Reshaping a nanobody against the UPF0102 protein AVO41_02975

The starting design is a 119-residue nanobody that rests its CDR3 along a strand and loop of its target, the Piscirickettsiaceae UPF0102 protein AVO41_02975. Every structure and binding outcome here is computed, not measured.

Target sequence: MGWFSQRTGQHKERQAARWLKQQGVHIITRNYRCKGGEIDLIGQTQDKILVFFEVKHRQTSDQGHPAEALTPQKQQRLLHAAQRFVQQHPKYQCDPMRFDLLTFLGEQTTPDWWPAAFGGW

Starting nanobody: QVKLQESGGGLVQPGGSLRLSCASSVPVSSINLTGWYRQAPGKQRELVAGILSVGAKEYADSVKGRFTISRDDAKNTVFLQMNSLTTEDTAVYYCNALLRRDGILYKYWGQGTQVTVSS

In silico complex, binder last:
């Protein structure tokens, strides 16, 4: 996929980060990458829950639950990346963790927020 | 409240072996991820090995082929067998558990056990 698809994804991640800040989430980093995994957004709630966000964009609605598209392999990679992030940032060593999904439908600028949508491995 | 207690650390010569144990106050089969971390002087705490509730295992590259994580559900204990030890393995080893409650992964840590590899 060329230039426009990549720009659209970055736009939605920036929109998600902005929206999450309005919800009281402190955004720590975007587009975290490590060997074996990547995470779209990392933030922390006011009650100190470290949250790892996946951002998905859909052009039209579908009949399935958005979290059902996350394979066990993807979820394991997200856990791996989250653990590497915490290893590199020891101040979060003792904080509880949560894995959330944010979805944008079509041209919407406000995401649907699905807390704890995965991480039940 | 999950309580974790490590044992089995000590002084060992290079090339030797040690087996660490982590006893849990709750069934280890109910813990989503149990693992061993280590922290050498002047370094950050790092993952050594982990085992998921479903049995899948993960190892740090530096210990693959030398260390083995295992779980005994009847004893509520997770083990780390450490073979072919080198001085680079000297560290405090910590047991860690991640338990999911209401969608949140809570972390529990043991107090640590010292492993010293020295001539």

Numbering runs sequentially along each chain, not by an antibody scheme. In CDR3, binder L105 pairs backbone to backbone with target M97, I104 and Y106 lean on target P96, and R100 hydrogen bonds to the backbone of target A116. In CDR2, binder L52 and S53 meet the target's terminal W121, and E58 hydrogen bonds to target H80. The framework lies against target Q87, P90 and Q93. Each step makes substitutions in the reference, the best design so far, and is compared with it.

Problem: True or false: K107->P weakens the nanobody's predicted binding.

Solution: False, it is predicted to bind more strongly, and this becomes the reference. The CDR3 lysine hydrogen bonds to the backbone of target Y92, Q93 and D95. Proline gives up those bonds but stays against target C94 and D95. Its ring restricts the backbone, which may hold CDR3 in a shape that suits this target loop.

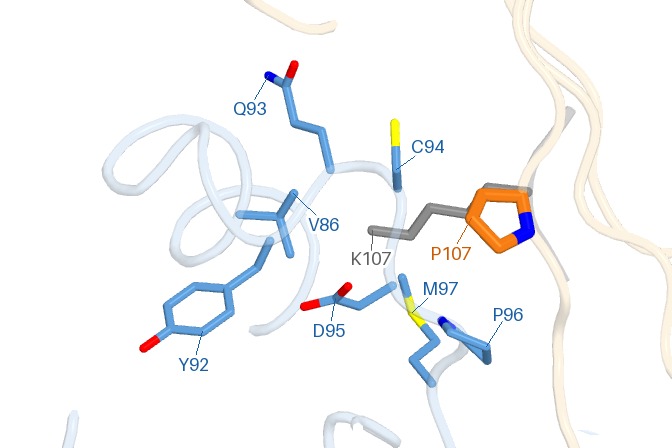
K107->P beside target Y92 through M97, with the old side chain gray, the new one orange and the target's residues blue. In every panel, a dashed line is a polar contact in that particular model; the text counts only contacts that most of the models share.

Problem: Would N32->D + R100->I + D102->G + P107->K strengthen the modelled grip?

Solution: No, the modelled grip is far weaker, and no reliable pose emerges. Isoleucine cannot make the side-chain hydrogen bond that binder R100 offers the backbone of target G119, and the proline is gone. Binder N32 and D102 have little or no target contact to lose. No single substitution can be blamed.

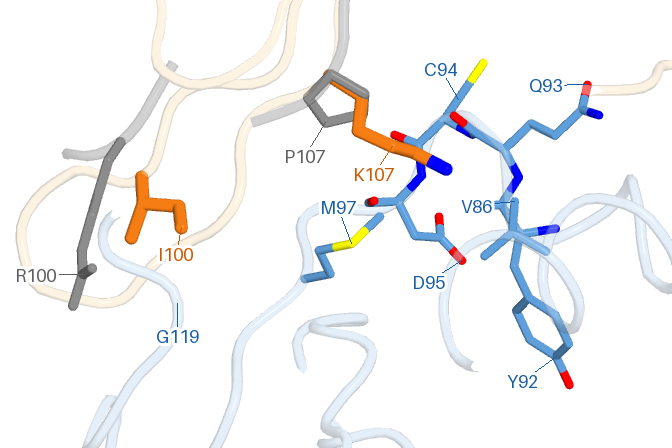
R100->I and P107->K, laid onto the reference pose, near target G119, C94 and D95.

Problem: Could R100->K boost predicted affinity?

Solution: No, predicted binding likely stays level, and the reference stands. Lysine keeps the charge but only grazes target G119 and G120, losing arginine's hydrogen bond, while binder N32 settles against target W121. The bond seems dispensable, or the new contact offsets it.

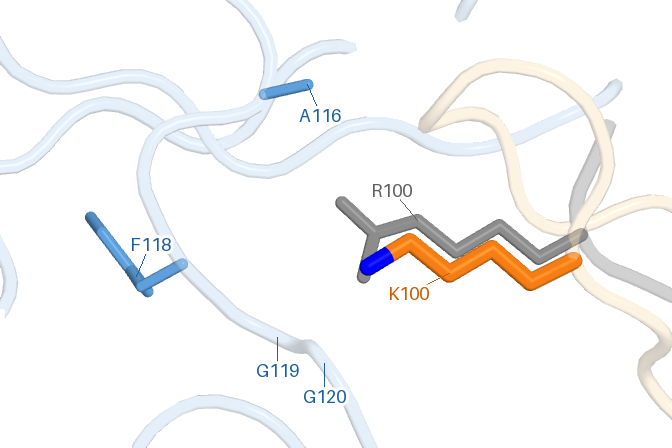
R100->K near target A116, F118, G119 and G120.

Problem: Rate N32->Y + I104->G + Y106->L + P107->M as positive, negative or null for computed affinity.

Solution: Strongly negative, most likely, with no dependable computed pose. Glycine removes the side chain that fits against target I49, P96 and R98, leucine replaces the aromatic ring on target P96, and the proline goes too. Stripping this stretch of CDR3 plausibly undoes its fit, though the CDR1 tyrosine may also contribute.

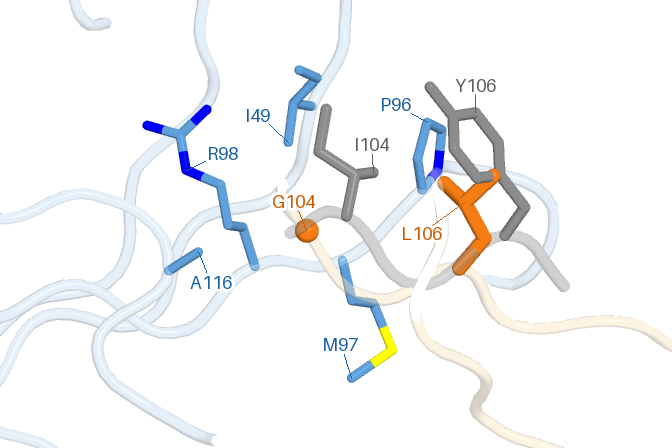
I104->G and Y106->L near target I49, P96 and R98.

Problem: My colleague expects G103->Y + I104->F + L105->Y + P107->K to bind more poorly than the reference. Do the predictions agree?

Solution: Yes, predicted binding is far poorer, and the complex cannot be placed with confidence. In the reference, binder L105 tucks against target M97 and F99. A run of aromatic rings may crowd that strand, but their effect cannot be separated from the loss of proline.

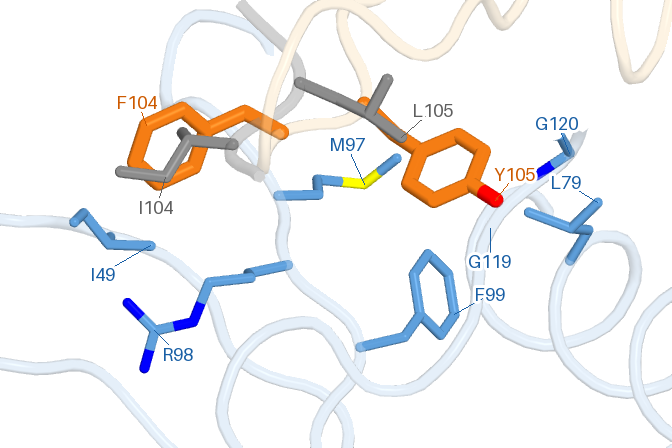
L105->Y and I104->F near target I49, M97, R98 and F99.

Problem: True or false: P107->D makes a weaker binder in the model.

Solution: True, it is predicted to be much weaker, with no trustworthy pose. This substitution alone is enough. Aspartate frees the backbone and probably brings a negative charge close to target D95, and either could unsettle the loop.

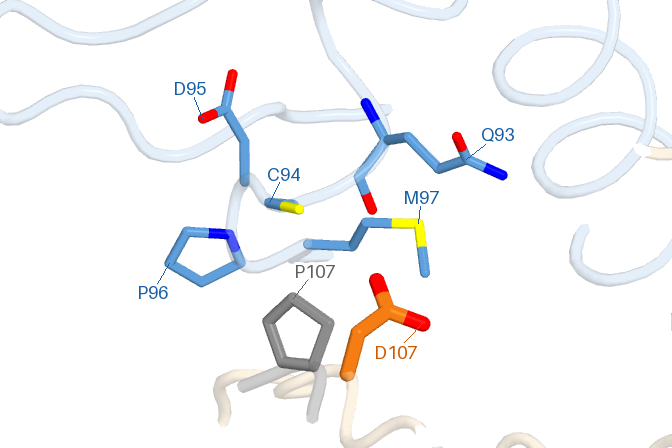
P107->D beside target C94, D95 and P96.

Problem: Would L33->K tighten the predicted hold on the target?

Solution: Yes, the predicted hold tightens, and the variant becomes the reference. In CDR1, leucine rests on L79 of a target helix. Lysine instead lies along target Q83 and hydrogen bonds to it, while binder N32 gains contact with target W121, including a bond to its backbone. A long side chain with a polar tip seems to suit this glutamine.

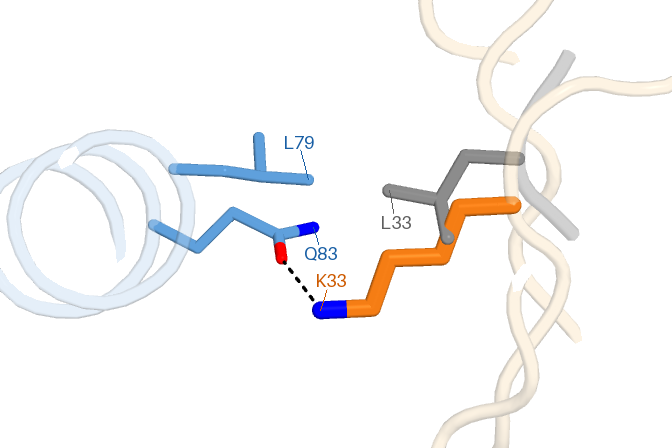
L33->K beside target L79 and Q83.

Problem: Could S53->E + A56->R + L98->Y + I104->L raise the computed affinity?

Solution: No, computed affinity likely drops sharply. Binder E53 meets target W121, R56 finds no stable partner, and L104 keeps the contacts with target P96 and R98. Binder Y98 retains target M97 but loses leucine's contact with target Q83. Binder Y37 also loses its bond to that glutamine, and N32 lets go of target W121. Disturbing these contacts may outweigh the small gains elsewhere.

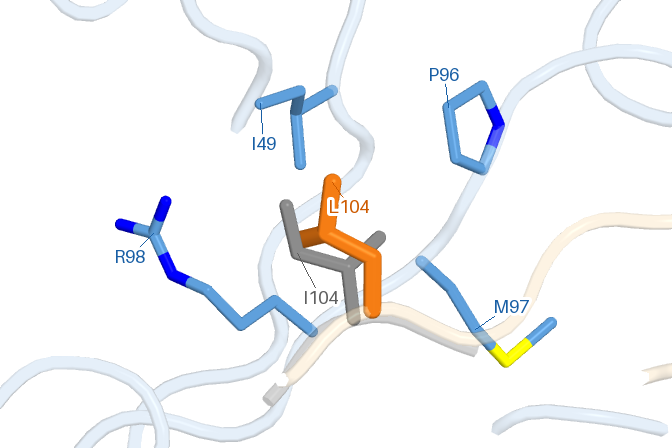
I104->L beside target I49, P96, M97 and R98.

Problem: Is K33->T positive, negative or null for predicted affinity?

Solution: Negative, most likely, by the prediction. Threonine only brushes target L79, Q83 and W121, and the hydrogen bonds from binder positions 33 and 37 to target Q83 both disappear. Polarity alone appears insufficient without lysine's reach.

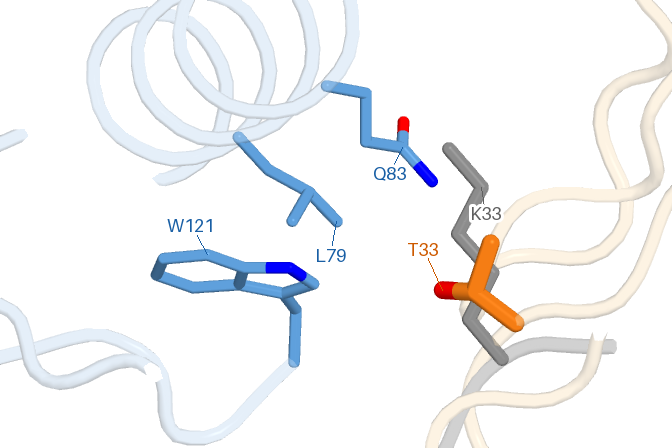
K33->T near target L79, Q83 and W121.

Problem: Is it true, as my colleague thinks, that G103->Y lowers modelled binding?

Solution: Yes, modelled binding is weaker. The CDR3 glycine skims target M97, R98 and A116. Tyrosine makes fuller contact with target A116, but binder L105 loses touch with target F99, suggesting that the loop shifts to accommodate the change.

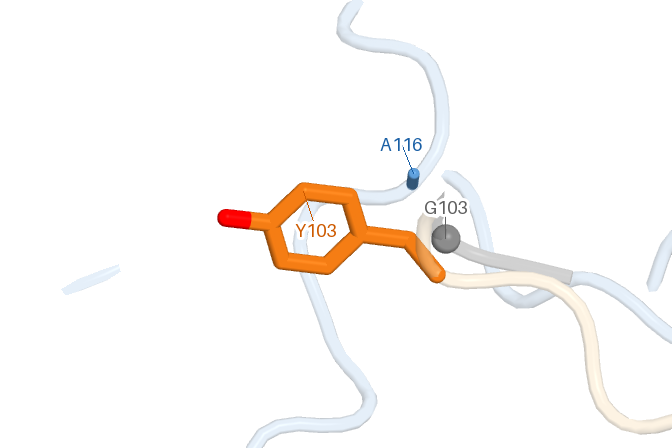
G103->Y beside target A116.

Problem: True or false: K33->L + E58->M + R100->L + Y106->H reduces predicted affinity.

Solution: True, predicted affinity falls steeply. The new side chains stay near the same partners, but the hydrogen bonds from binder 33, 58 and 100 to target Q83, H80 and G119 vanish, as does that from binder N32 to target W121. Histidine still covers target P96. Nonpolar contact seems a poor replacement for these bonds, although the individual costs are unknown.

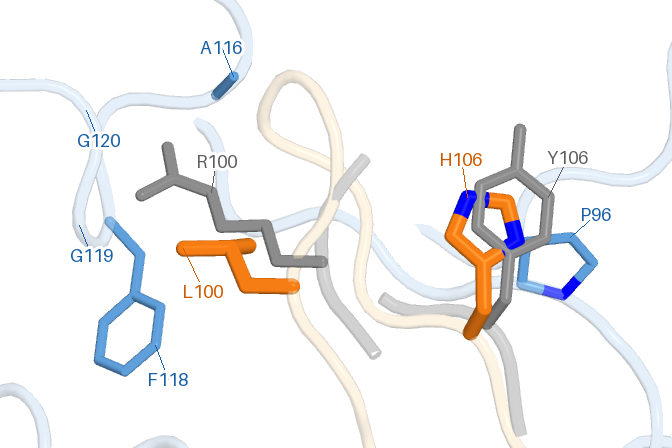
R100->L and Y106->H near target G119 and P96.

Problem: Would G103->A strengthen the computed grip?

Solution: No, the computed grip is far weaker. Alanine skims the same target residues as glycine, so the contacts do not explain it. Since the much larger tyrosine costs less, bulk is an unlikely cause. The loop may need a backbone conformation that glycine adopts most easily.

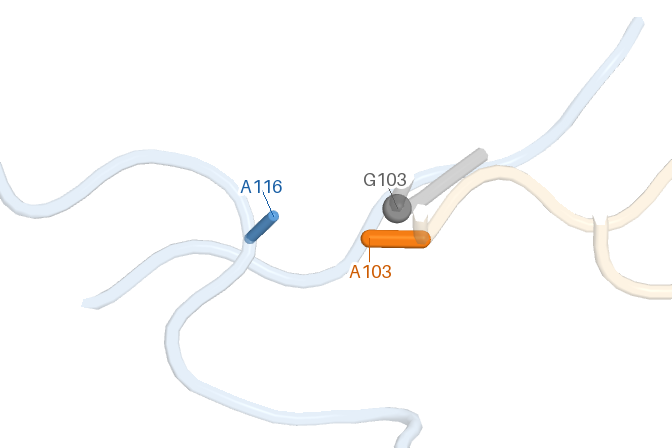
G103->A near target A116.

Problem: Could L99->R + R100->S + R101->E + D102->S boost modelled affinity?

Solution: Yes, it likely boosts modelled binding, and all these substitutions enter the reference. None of the new CDR3 residues contacts the target consistently. Binder 100 loses its bond to target G119, N32 its bond to target W121, and L105 its contact with target F99. The contacts cannot explain the gain, which may come from loop shape or charge, and no single substitution earns the credit.

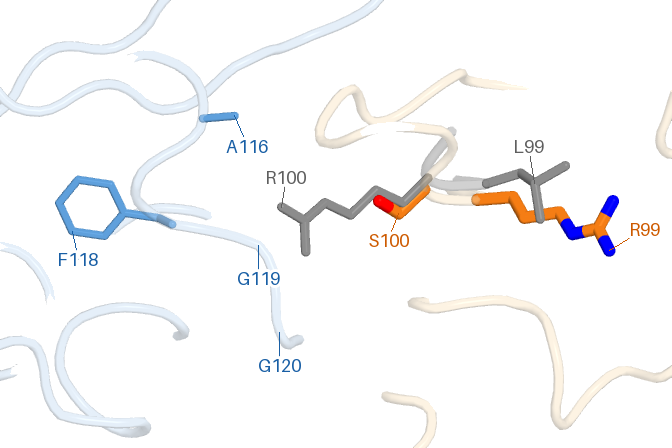
R100->S and L99->R near target A116, F118, G119 and G120.

Problem: How does N32->F + L52->F + I104->D + P107->R rate for predicted affinity: positive, negative or null?

Solution: Very negative, most likely, and no convincing pose is predicted. Aspartate puts a charge where isoleucine covers target P96 and R98, and arginine displaces the proline. The phenylalanines add bulk near target W121 and Q76. Any of these could contribute.

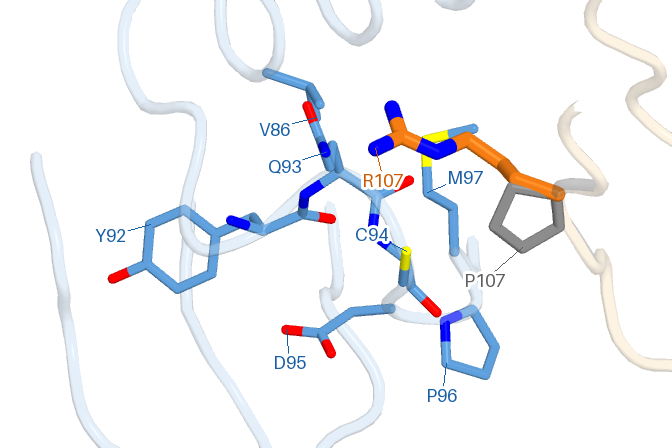
P107->R, laid onto the reference pose, beside target C94, D95 and P96.

Problem: My colleague thinks P107->L will bind more poorly than the reference. What does the model say?

Solution: It agrees, predicting far poorer binding and no settled pose. Leucine is nonpolar like proline, so the contact with target C94 and D95 seems to depend on more than hydrophobicity, probably on the ring's shape and constraint.

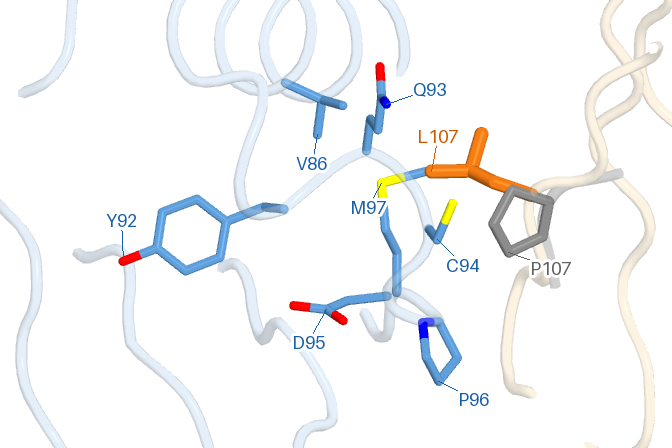
P107->L beside target C94, D95 and P96.

Problem: True or false: V54->P + G103->S + I104->P + L105->G weakens computed binding.

Solution: True, computed binding is much weaker, and the pose is uncertain. Glycine at binder 105 removes the side chain against target M97 and W121, and proline at 104 may distort the neighboring backbone pairing. The glycine at 103 is lost as well, and CDR2 changes too, so the causes are entangled.

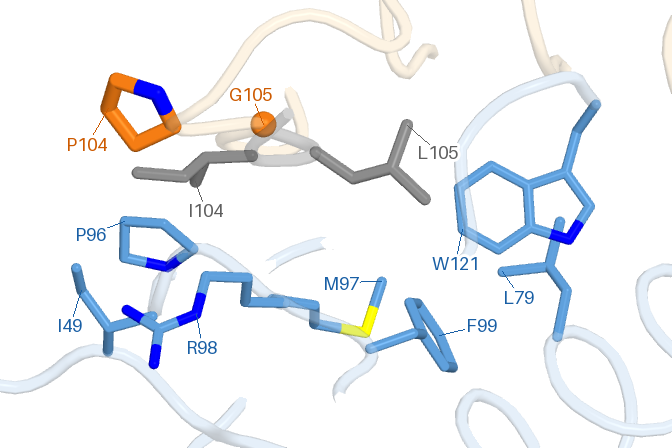
I104->P and L105->G, laid onto the reference pose, near target P96, M97, R98 and W121.

Problem: Would P107->I improve the predicted grip?

Solution: No, the predicted grip weakens. Isoleucine touches target M97 but leaves target C94 and D95. Its branch near the backbone may supply some of proline's stiffness, which could be why a pose survives here but not with leucine or aspartate.

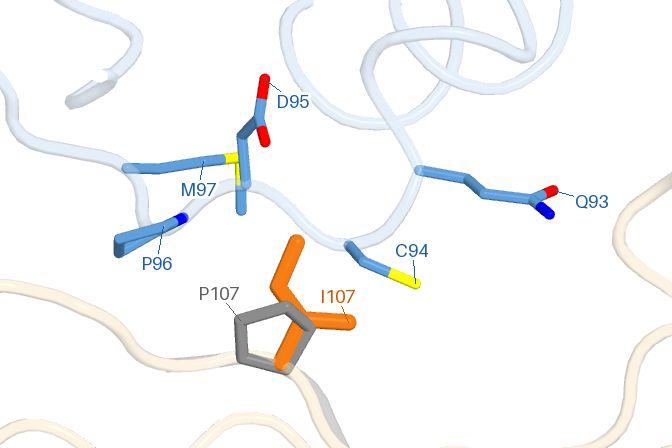
P107->I beside target C94, D95 and M97.

The best design overall carries L33->K + L99->R + R100->S + R101->E + D102->S + K107->P. It is predicted to bind far better than the start, with a confidently modelled interface.

Final nanobody: QVKLQESGGGLVQPGGSLRLSCASSVPVSSINKTGWYRQAPGKQRELVAGILSVGAKEYADSVKGRFTISRDDAKNTVFLQMNSLTTEDTAVYYCNALRSESGILYPYWGQGTQVTVSS

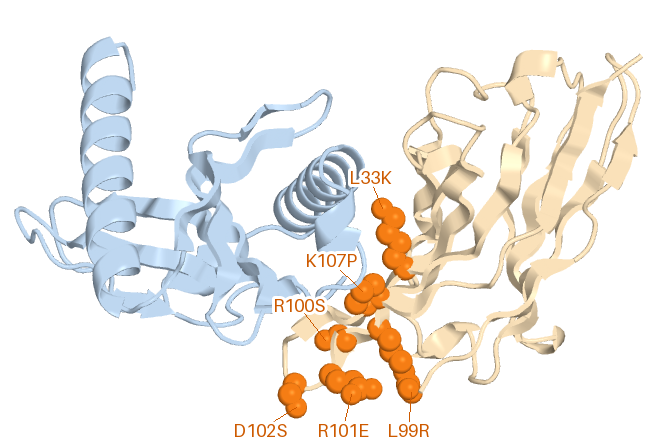
The final complex, with the target pale blue, the binder pale orange and the side chains that differ from the start as orange spheres.

The predictions favor a CDR3 fitted along target C94 through R98, with glycine at binder 103, proline at 107, and L105 pairing with the backbone of target M97. Hydrophobic I104 and L105 and aromatic Y106 carry the contacts between them, though none is tested alone. Binder 99 to 102 can be polar and need not touch the target.

On the target helix, the predictions favor a long hydrogen bond donor, lysine, at binder 33, joining Y37 and L98 around target Q83, while binder E58 bonds to target H80. The final model also has binder S53 bonded to target W121, a salt bridge from binder D61 to target K35, and binder Q44, L47 and W109 bonded to target Q88, Q87 and Q93. The predictions argue against replacing G103 or P107, shortening K33, or trading the polar contacts wholesale for nonpolar ones.